# An antibody Fv against an acyl carrier protein

The target was an acyl carrier protein from Streptomycetaceae, possibly a single domain of it. Proteins of this family carry growing acyl chains between enzymes. The site lay along one face of a helix and the loop after it, where hydrophobic and acidic side chains sat close together.

Target sequence: MDEEIRQVIAGAPKLRDIVPGLPADADLWDAGMDSVTSVQMMLLLEDHYGVEFPQAVLTRETFTSIRSIGSALAPLLDEQRATPR

Starting antibody Fv: VH: DVQLQESGPSLVKPSQTLSLTCSVTGDTRNLNRWSWIRKFPGNRLEYMGYVRLSGGTNYNPSLKSRISITRDTSKNQYYLDLNSVTTEDTATYYCANIARGYWGQGTLVTVSA VL: DIVLTQSPATLSVTPGNSVSLSCRASQSVQLELHWYQQKSHESPRLLIKYANILQSGIPSRFSGSGSGTDFTLSINSVETEDFGMYFCQQSSGSAYTFGGGTKLEIK

Backbone model:
Amino acid sequence: MDEEIRQVIAGAPKLRDIVPGLPADADLWDAGMDSVTSVQMMLLLEDHYGVEFPQAVLTRETFTSIRSIGSALAPLLDEQRATPR
Amino acid sequence: DVQLQESGPSLVKPSQTLSLTCSVTGDTRNLNRWSWIRKFPGNRLEYMGYVRLSGGTNYNPSLKSRISITRDTSKNQYYLDLNSVTTEDTATYYCANIARGYWGQGTLVTVSA
Amino acid sequence: DIVLTQSPATLSVTPGNSVSLSCRASQSVQLELHWYQQKSHESPRLLIKYANILQSGIPSRFSGSGSGTDFTLSINSVETEDFGMYFCQQSSGSAYTFGGGTKLEIK
């Protein structure tokens, strides 16, 4: 999951050169992410995974690292895979 | 890769219901919104609506009284029904997953007496 | 409804020259503006998502800019395969809308 997230967020221009060597628990804000880029990252993730982040999840802590993004995505993907009847 | 194909009649008479099917193959993981878009003569594109895998829908307000978009997740098929058509509904109809940029090849539907 | 106004309606260009296509929204769409190319008898092809994110497989001569209400698609050194229709699309409103398109044609 961390590698898939890495590829998705690298679509944001400001993250393109930062993310390929960045450890999954490294702080993205310290690495150069800004508020505009964080919105683009969120939207790219929603498109890729087919989810909508709940308002409660839209926090700086959630988007601090590749690892924290993955932790926020996991329950949303589990709900999605619980197939509708 | 993901492939989308529209199917259905190419000719529909006024006042009838236009019914189209979108058949999807390939890796559909995380593809949760399936849309219908049409292109009129003169190159104007119109978003018609989408259906979520859960069955929830979003419709263009201009079509809300006439449109139904449904799905059969076991077949990976998504359906458009447009009621009470007129000649103004003549268009090329596309199914798509807009978020991921996947589009079918389109199917021309002519509404004529 | 959010109206997207594209200009010019038609743009004639000699291959090798650069062009800019405009899309103006009737209200802010923030960054939720996307660009498509459509050639005759083909499906729309997504070029740019979220104002400036170039999609995989799209040549780097394409770029996007803008936010809020004013957006631009730029094509640096137009090639013969670039002629066709270009549409902007917004995903901010309750229903998605498309612009009326710009036809890019050979001069």

All structures and binding outcomes described here were predicted by computation, and none was measured in an experiment. Antibody residues carry H: or L: for the heavy or light chain, and unprefixed residues belong to the target. Numbering is sequential along each chain.

In the starting model, the light chain's CDR-L2 loop lay across Gln40, Leu43, Leu44 and Asp47. The heavy chain's CDR-H3 met Asp47 and His48, CDR-H1 ran along Tyr49 and Gly50, and H:Arg33 and H:Arg52 paired with Glu52. Each round altered the best design so far and was compared with it.

## From Gln40 to Glu52

Round 1 made the changes H:R100N and L:N52V, and predicted binding was far weaker. H:Arg100 had rested against His48 and hydrogen-bonded to its backbone, while L:Asn52 had hydrogen-bonded to Gln40. A valine side chain cannot form that bond, which may have mattered. The variant had no reliable pose, however, and the two effects could not be separated.

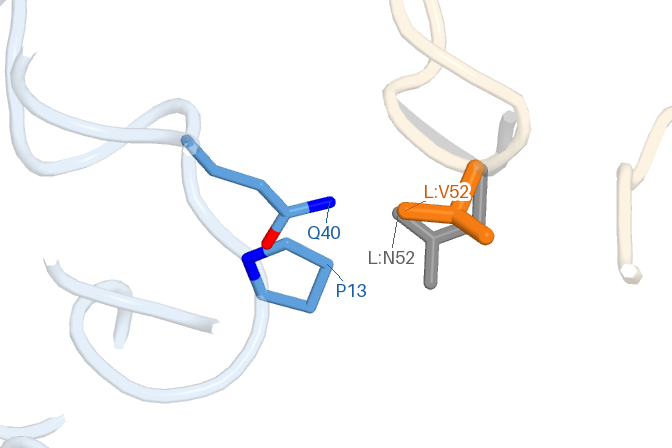
L:N52V laid onto the earlier pose near Pro13 and Gln40, with the old side chain gray, the new one orange and target residues blue. These views use one predicted model apiece and draw its polar contacts as dashes; the discussion ignores those that don't recur across predictions.

Round 2 combined H:R52Y, H:A99G and L:N52K, giving a much poorer predicted binder. Tyrosine removed the charge with which H:Arg52 had paired with Glu52, and glycine removed the methyl group that had touched Asp47. Lysine replaced the short amide that had bonded to Gln40. Any of these could have contributed, since the model could not place the variant with confidence.

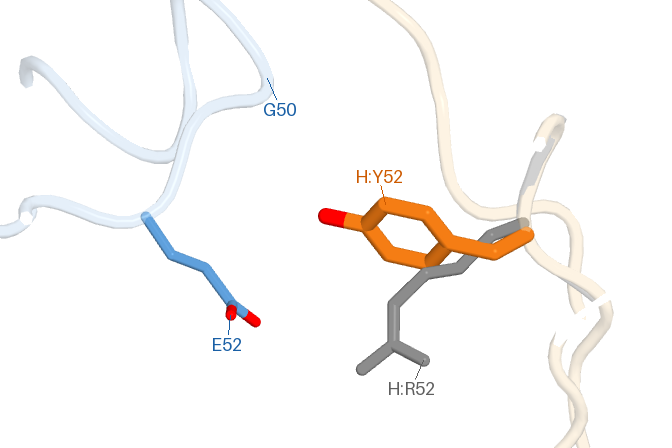
H:R52Y superimposed on the earlier pose, beside Gly50 and Glu52.

In round 3, H:R52K, H:A99S and H:R100N were together computed to be favorable, and all three were carried forward. H:Lys52 kept the salt bridge to Glu52, and H:Ser99 still lay against Asp47. H:Asn100 gave up the arginine's contacts with His48 and hydrogen-bonded to the backbone of Asp47 instead. No single change could be credited. Still, H:R100N was tolerated here, which shifted suspicion for round 1 toward L:N52V.

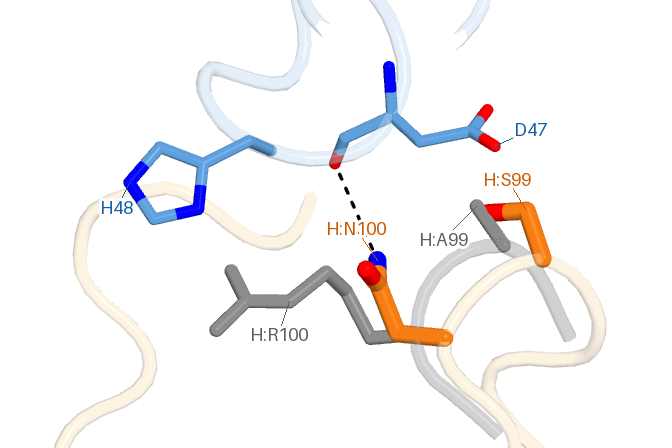
H:R100N and H:A99S with Asp47 and His48.

## The Gly50 loop and the Asp47 helix

With H:N30D, H:N32E and L:Y50F in round 4, computed binding went down sharply. H:Asn30 had contacted Tyr49, Gly50 and Arg81, and H:Asn32 had hydrogen-bonded to the Gly50 backbone. Their replacements brought negative charge toward an already acidic surface, while phenylalanine lacked the hydroxyl that L:Tyr50 could offer Asp47. Both were plausible costs, though no dependable pose emerged to distinguish them.

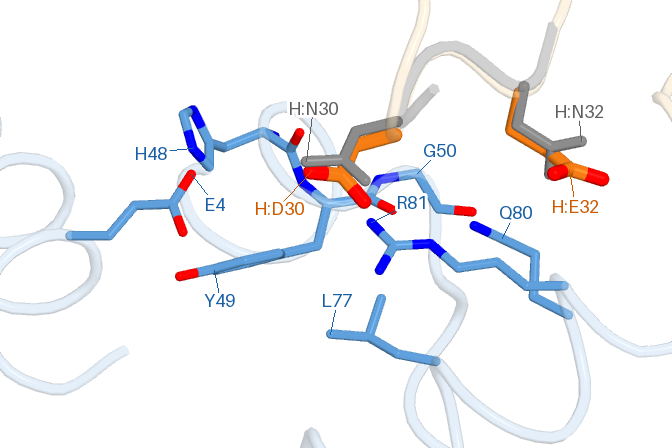
H:N30D and H:N32E overlaid on the earlier pose, near Glu4, Tyr49, Gly50 and Arg81.

Round 5 introduced H:N100P, L:K49D and L:Y50L, and the predicted effect was strongly negative. All three original residues had engaged Asp47: H:Asn100 through its backbone, L:Lys49 through a salt bridge, and L:Tyr50 through packing and a hydrogen bond. The variant's position was uncertain, but its chemistry suggested that Asp47 had lost its partners and now faced a like charge.

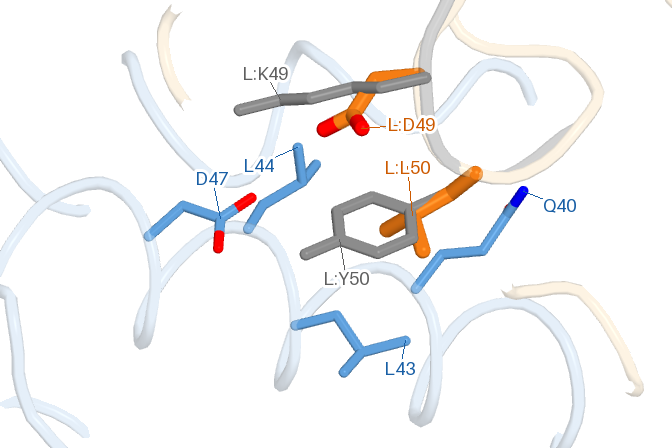
L:Y50L and L:K49D placed on the earlier pose, with Gln40, Leu43, Leu44 and Asp47.

The changes of round 6, H:S99L, L:Y50D and L:N52D, were computed to be highly unfavorable. Leucine added bulk where a small residue had fitted against Asp47. The aspartates replaced the ring covering Leu43 and Leu44 and the amide bonded to Gln40. Crowding and charge repulsion were both possible, but the model settled on no clear arrangement.

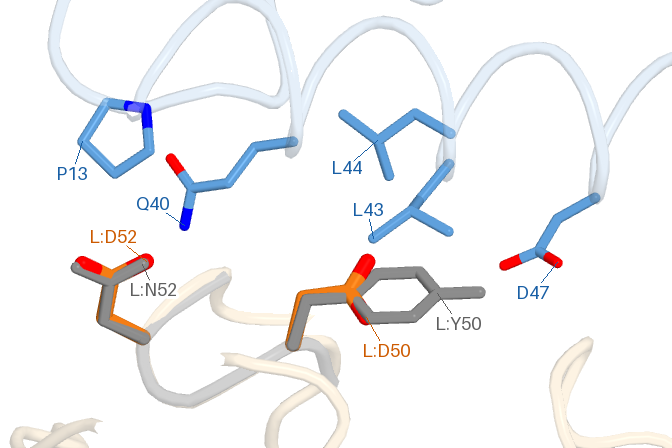
L:Y50D and L:N52D set on the earlier pose, near Gln40, Leu43, Leu44 and Asp47.

Round 7 tried H:N32R, H:S54G and H:G55H, and predicted binding was weaker. H:Arg32 still touched Gly50 but lacked the asparagine's hydrogen bond to its backbone. H:Asn30 also lost its bond to Arg81, although L:Leu31 gained contact with Val36. Positions H:54 and H:55 had no stable contact before or after. The lost bonds offered one explanation, but a change in CDR-H2 shape could not be excluded.

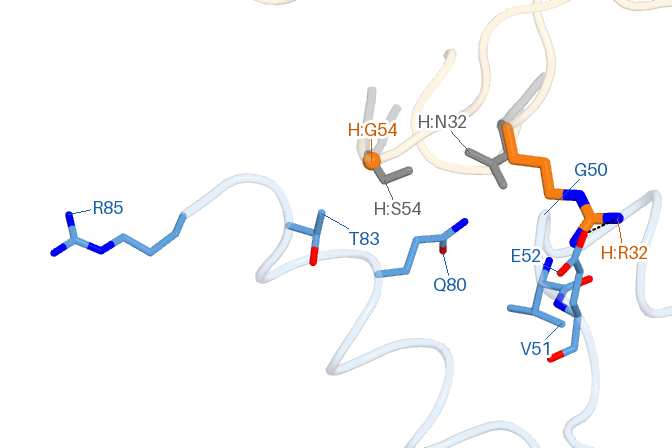
H:N32R and H:S54G with Gly50, Glu52, Gln80 and Arg85.

Round 8 made the single change L:I53T, and computed binding fell steeply. L:Ile53 had packed against Gln40 and Leu44, whereas the variant could not be positioned reliably. Threonine is branched like isoleucine but is shorter and polar, so the result suggested that this patch needed a larger hydrocarbon surface to cover it.

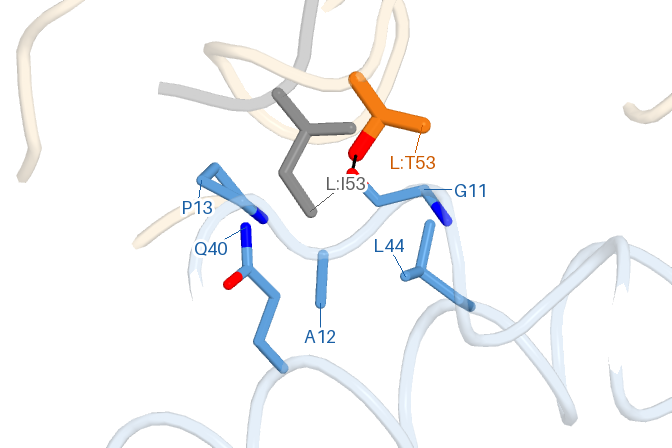
L:I53T beside Pro13, Gln40 and Leu44.

For H:N32D, H:K52F and H:S54I in round 9, the predicted effect was large and negative. Aspartate put an acid where H:Asn32 had bonded to the Gly50 backbone, and phenylalanine removed the charge that had paired with Glu52. H:Ser54 had made no lasting contact. With no trustworthy pose, a poorer charge match around Glu52 remained only an inference.

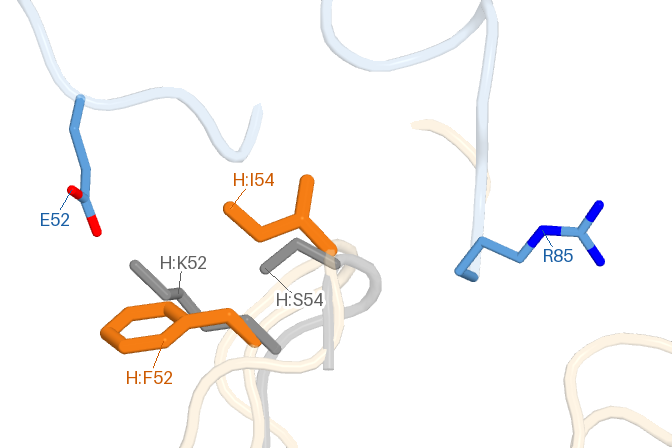
H:S54I and H:K52F mapped onto the earlier pose, with Glu52 and Arg85.

## Around Leu43

Round 10 paired H:S99A with L:E32K and produced a better predicted binder, which became the best design so far. The restored H:Ala99 packed against Asp47, as serine had. L:Glu32 had only grazed Leu43, whereas L:Lys32 lay against it. Lysine's long hydrocarbon stem suits a leucine neighbor, and its charge suits an acidic target, although the gain could not be assigned to either change alone.

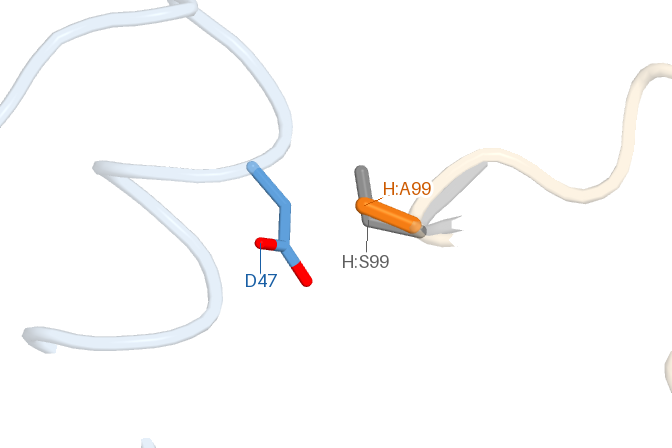
H:S99A next to Asp47.

In round 11, L:A51V was computed to be favorable and was retained. Neither alanine nor valine made steady contact with the target, so the contacts did not explain the gain. The position lay between L:Tyr50 and L:Asn52, and the larger side chain may have helped hold their loop in shape.

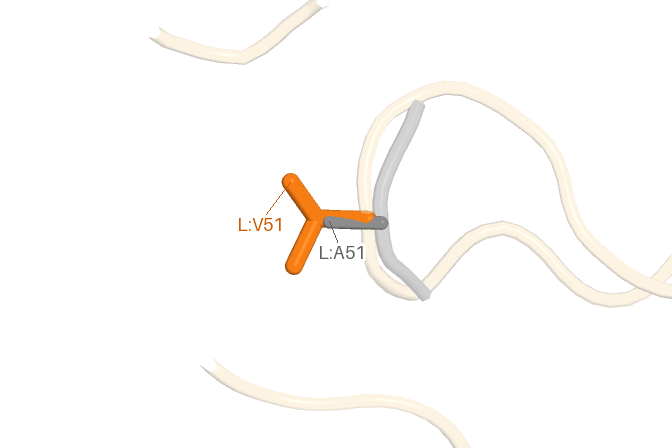
L:A51V, with no target residue close enough to be drawn.

Round 12 brought together L:L31Y, L:Y50D and L:I53L, and predicted binding was much weaker. L:Leu31 had covered Val36 and Val39, but tyrosine only brushed Leu43. L:Asp50 kept contact with Leu43, lost the other interactions of L:Tyr50, and placed its negative charge near Asp47. L:Leu53 preserved the packing on Gln40 and Leu44, making it the least likely cause. The antibody also shifted, and CDR-H1 left Gly50 while gaining contacts with Glu4, Leu77 and Arg81.

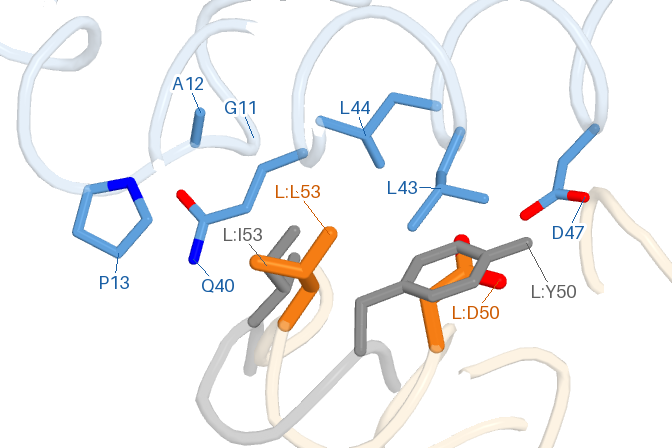
L:Y50D and L:I53L with Gln40, Leu43, Leu44 and Asp47.

After L:Y50R alone in round 13, computed binding went down by a wide margin. Arginine touched Leu43 and formed a salt bridge with Asp47, but it lost the contacts with Gln40 and Leu44. The pose moved much as in round 12, and both H:Arg33 and H:Lys52 parted from Glu52. A complementary charge apparently could not replace the tyrosine, whose flat ring and hydroxyl may have set the register of the whole interface.

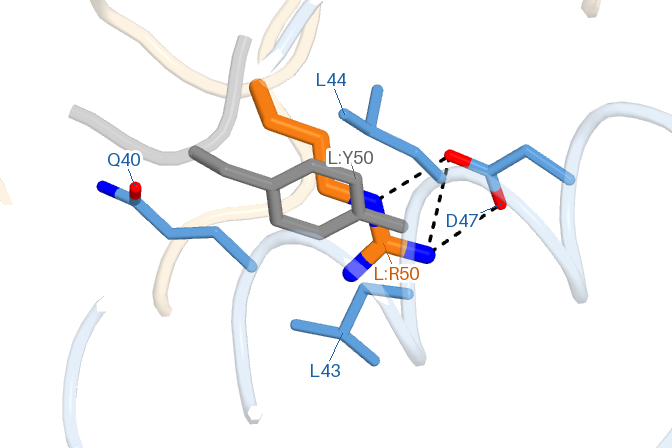
L:Y50R among Gln40, Leu43, Leu44 and Asp47.

## The acidic residues and the edge of the site

Round 14 tested H:N30Q, H:N100Y and L:N52M, which made a far poorer predicted binder. The three asparagines had contacted Tyr49 and Gly50, the Asp47 backbone, and Gln40, respectively. Every replacement was larger, and methionine lacked an amide to pair with Gln40. The pose was too uncertain to show which difference counted.

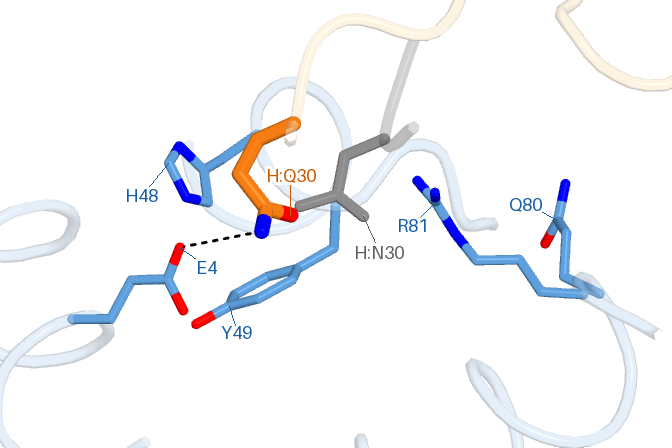
H:N30Q near Glu4, His48, Tyr49, Gln80 and Arg81.

In round 15, H:K52H, L:Y50F and L:I53T had a strongly negative predicted effect. Mostly neutral histidine replaced a charged partner of Glu52, and phenylalanine dropped the hydroxyl near Asp47. No convincing pose was found. Because L:I53T alone had been very costly in round 8, this result said little about the other two changes.

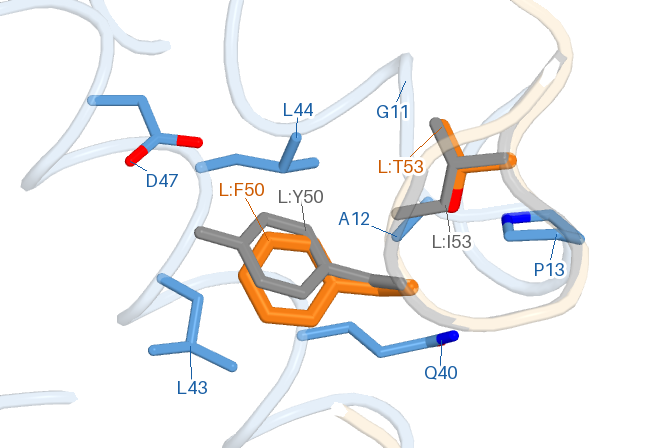
L:Y50F and L:I53T transferred onto the earlier pose, near Gln40, Leu43, Leu44 and Asp47.

Round 16 made the change H:L53N, and predicted binding stayed about the same. Neither side chain touched the target consistently, which was in keeping with the indifference to polarity at this CDR-H2 position. The leucine was kept.

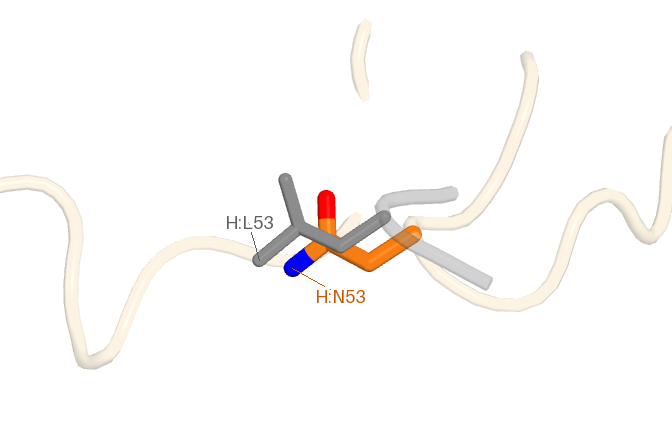
H:L53N, with no target residue near enough to appear.

The lone change of round 17, L:K49Q, was computed to be very unfavorable. This framework lysine had formed a salt bridge with Asp47, whereas glutamine scarcely reached Asp47 or Leu44. Elsewhere, H:Asn32 gained a hydrogen bond to Gln80, but the links from H:Asn30 to Gly50, H:Lys52 to Glu52 and L:Leu31 to Val36 were lost. The charge pair therefore seemed to steady contacts well beyond its own neighborhood.

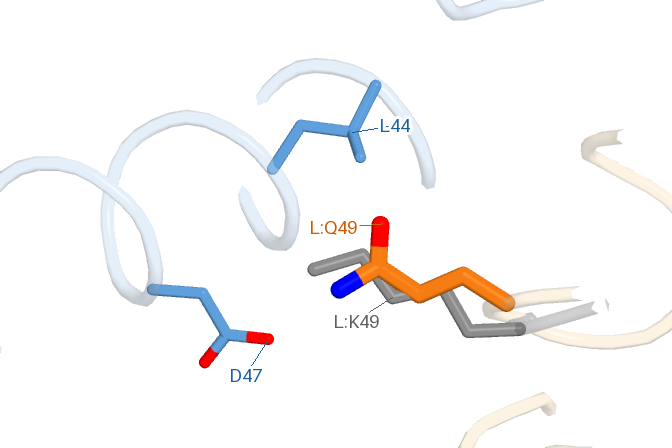
L:K49Q beside Leu44 and Asp47.

Round 18 combined H:N30R, H:L53A and H:S54D, and computed binding went up, so the changes were kept. H:Arg30 preserved the packing on Tyr49 and the backbone hydrogen bond with Gly50, and it added a salt bridge to Glu4. H:Ala53 came to rest against Arg85, while H:Asp54 made no stable contact where serine had skimmed Thr83. H:Asn32 lost its bond to the Gly50 backbone, which was evidently dispensable in this setting. The new salt bridge was a plausible source of the gain, but it was not tested alone.

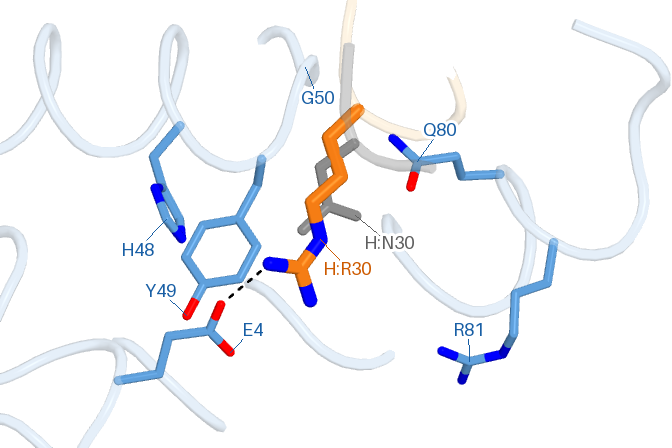
H:N30R with Glu4, His48, Tyr49, Gly50, Gln80 and Arg81.

## The interface as a whole

The design from round 18 was the best overall, with a confidently modelled interface and far stronger predicted binding than the start. It carried H:N30R, H:R52K, H:L53A, H:S54D, H:R100N, L:E32K and L:A51V.

Final Fv: VH: DVQLQESGPSLVKPSQTLSLTCSVTGDTRRLNRWSWIRKFPGNRLEYMGYVKADGGTNYNPSLKSRISITRDTSKNQYYLDLNSVTTEDTATYYCANIANGYWGQGTLVTVSA VL: DIVLTQSPATLSVTPGNSVSLSCRASQSVQLKLHWYQQKSHESPRLLIKYVNILQSGIPSRFSGSGSGTDFTLSINSVETEDFGMYFCQQSSGSAYTFGGGTKLEIK

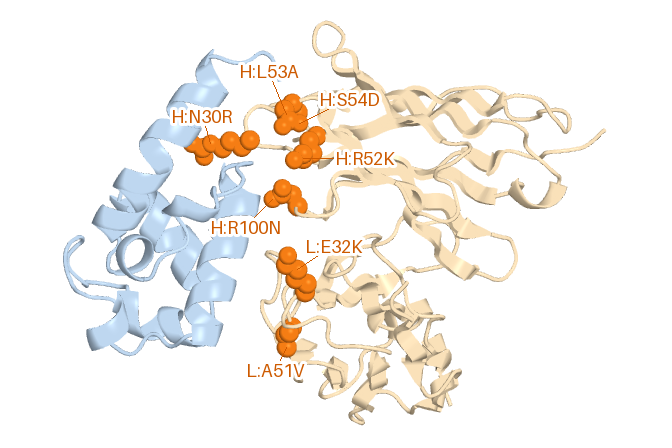
The final complex, with the target pale blue, the antibody pale orange and side chains that differ from the start as orange spheres.

The predictions favored a hydrophobic center surrounded by positive charges. Single changes gave the firmest evidence, supporting L:Tyr50 across Leu43 and Asp47, a sizable aliphatic side chain at L:53 over Gln40 and Leu44, and L:Lys49 paired with Asp47. Valine was also preferred to alanine at L:51, despite making no steady contact.

Less directly, the predictions favored H:Arg33 and a basic residue at H:52 for Glu52, H:Arg30 for Glu4, and L:Lys32 beside Leu43. The interface was completed by L:Leu31 on Val36 and Val39, the amide of L:Asn52 at Gln40, and compact residues at H:99 and H:100 against Asp47.

The changes to avoid were replacing L:Tyr50, even with a complementary charge, putting a smaller polar residue at L:53, and neutralizing L:Lys49. Acids facing Asp47 or the Gly50 loop, and loss of the charge at H:52, were also disfavored, though they were tried only alongside other changes.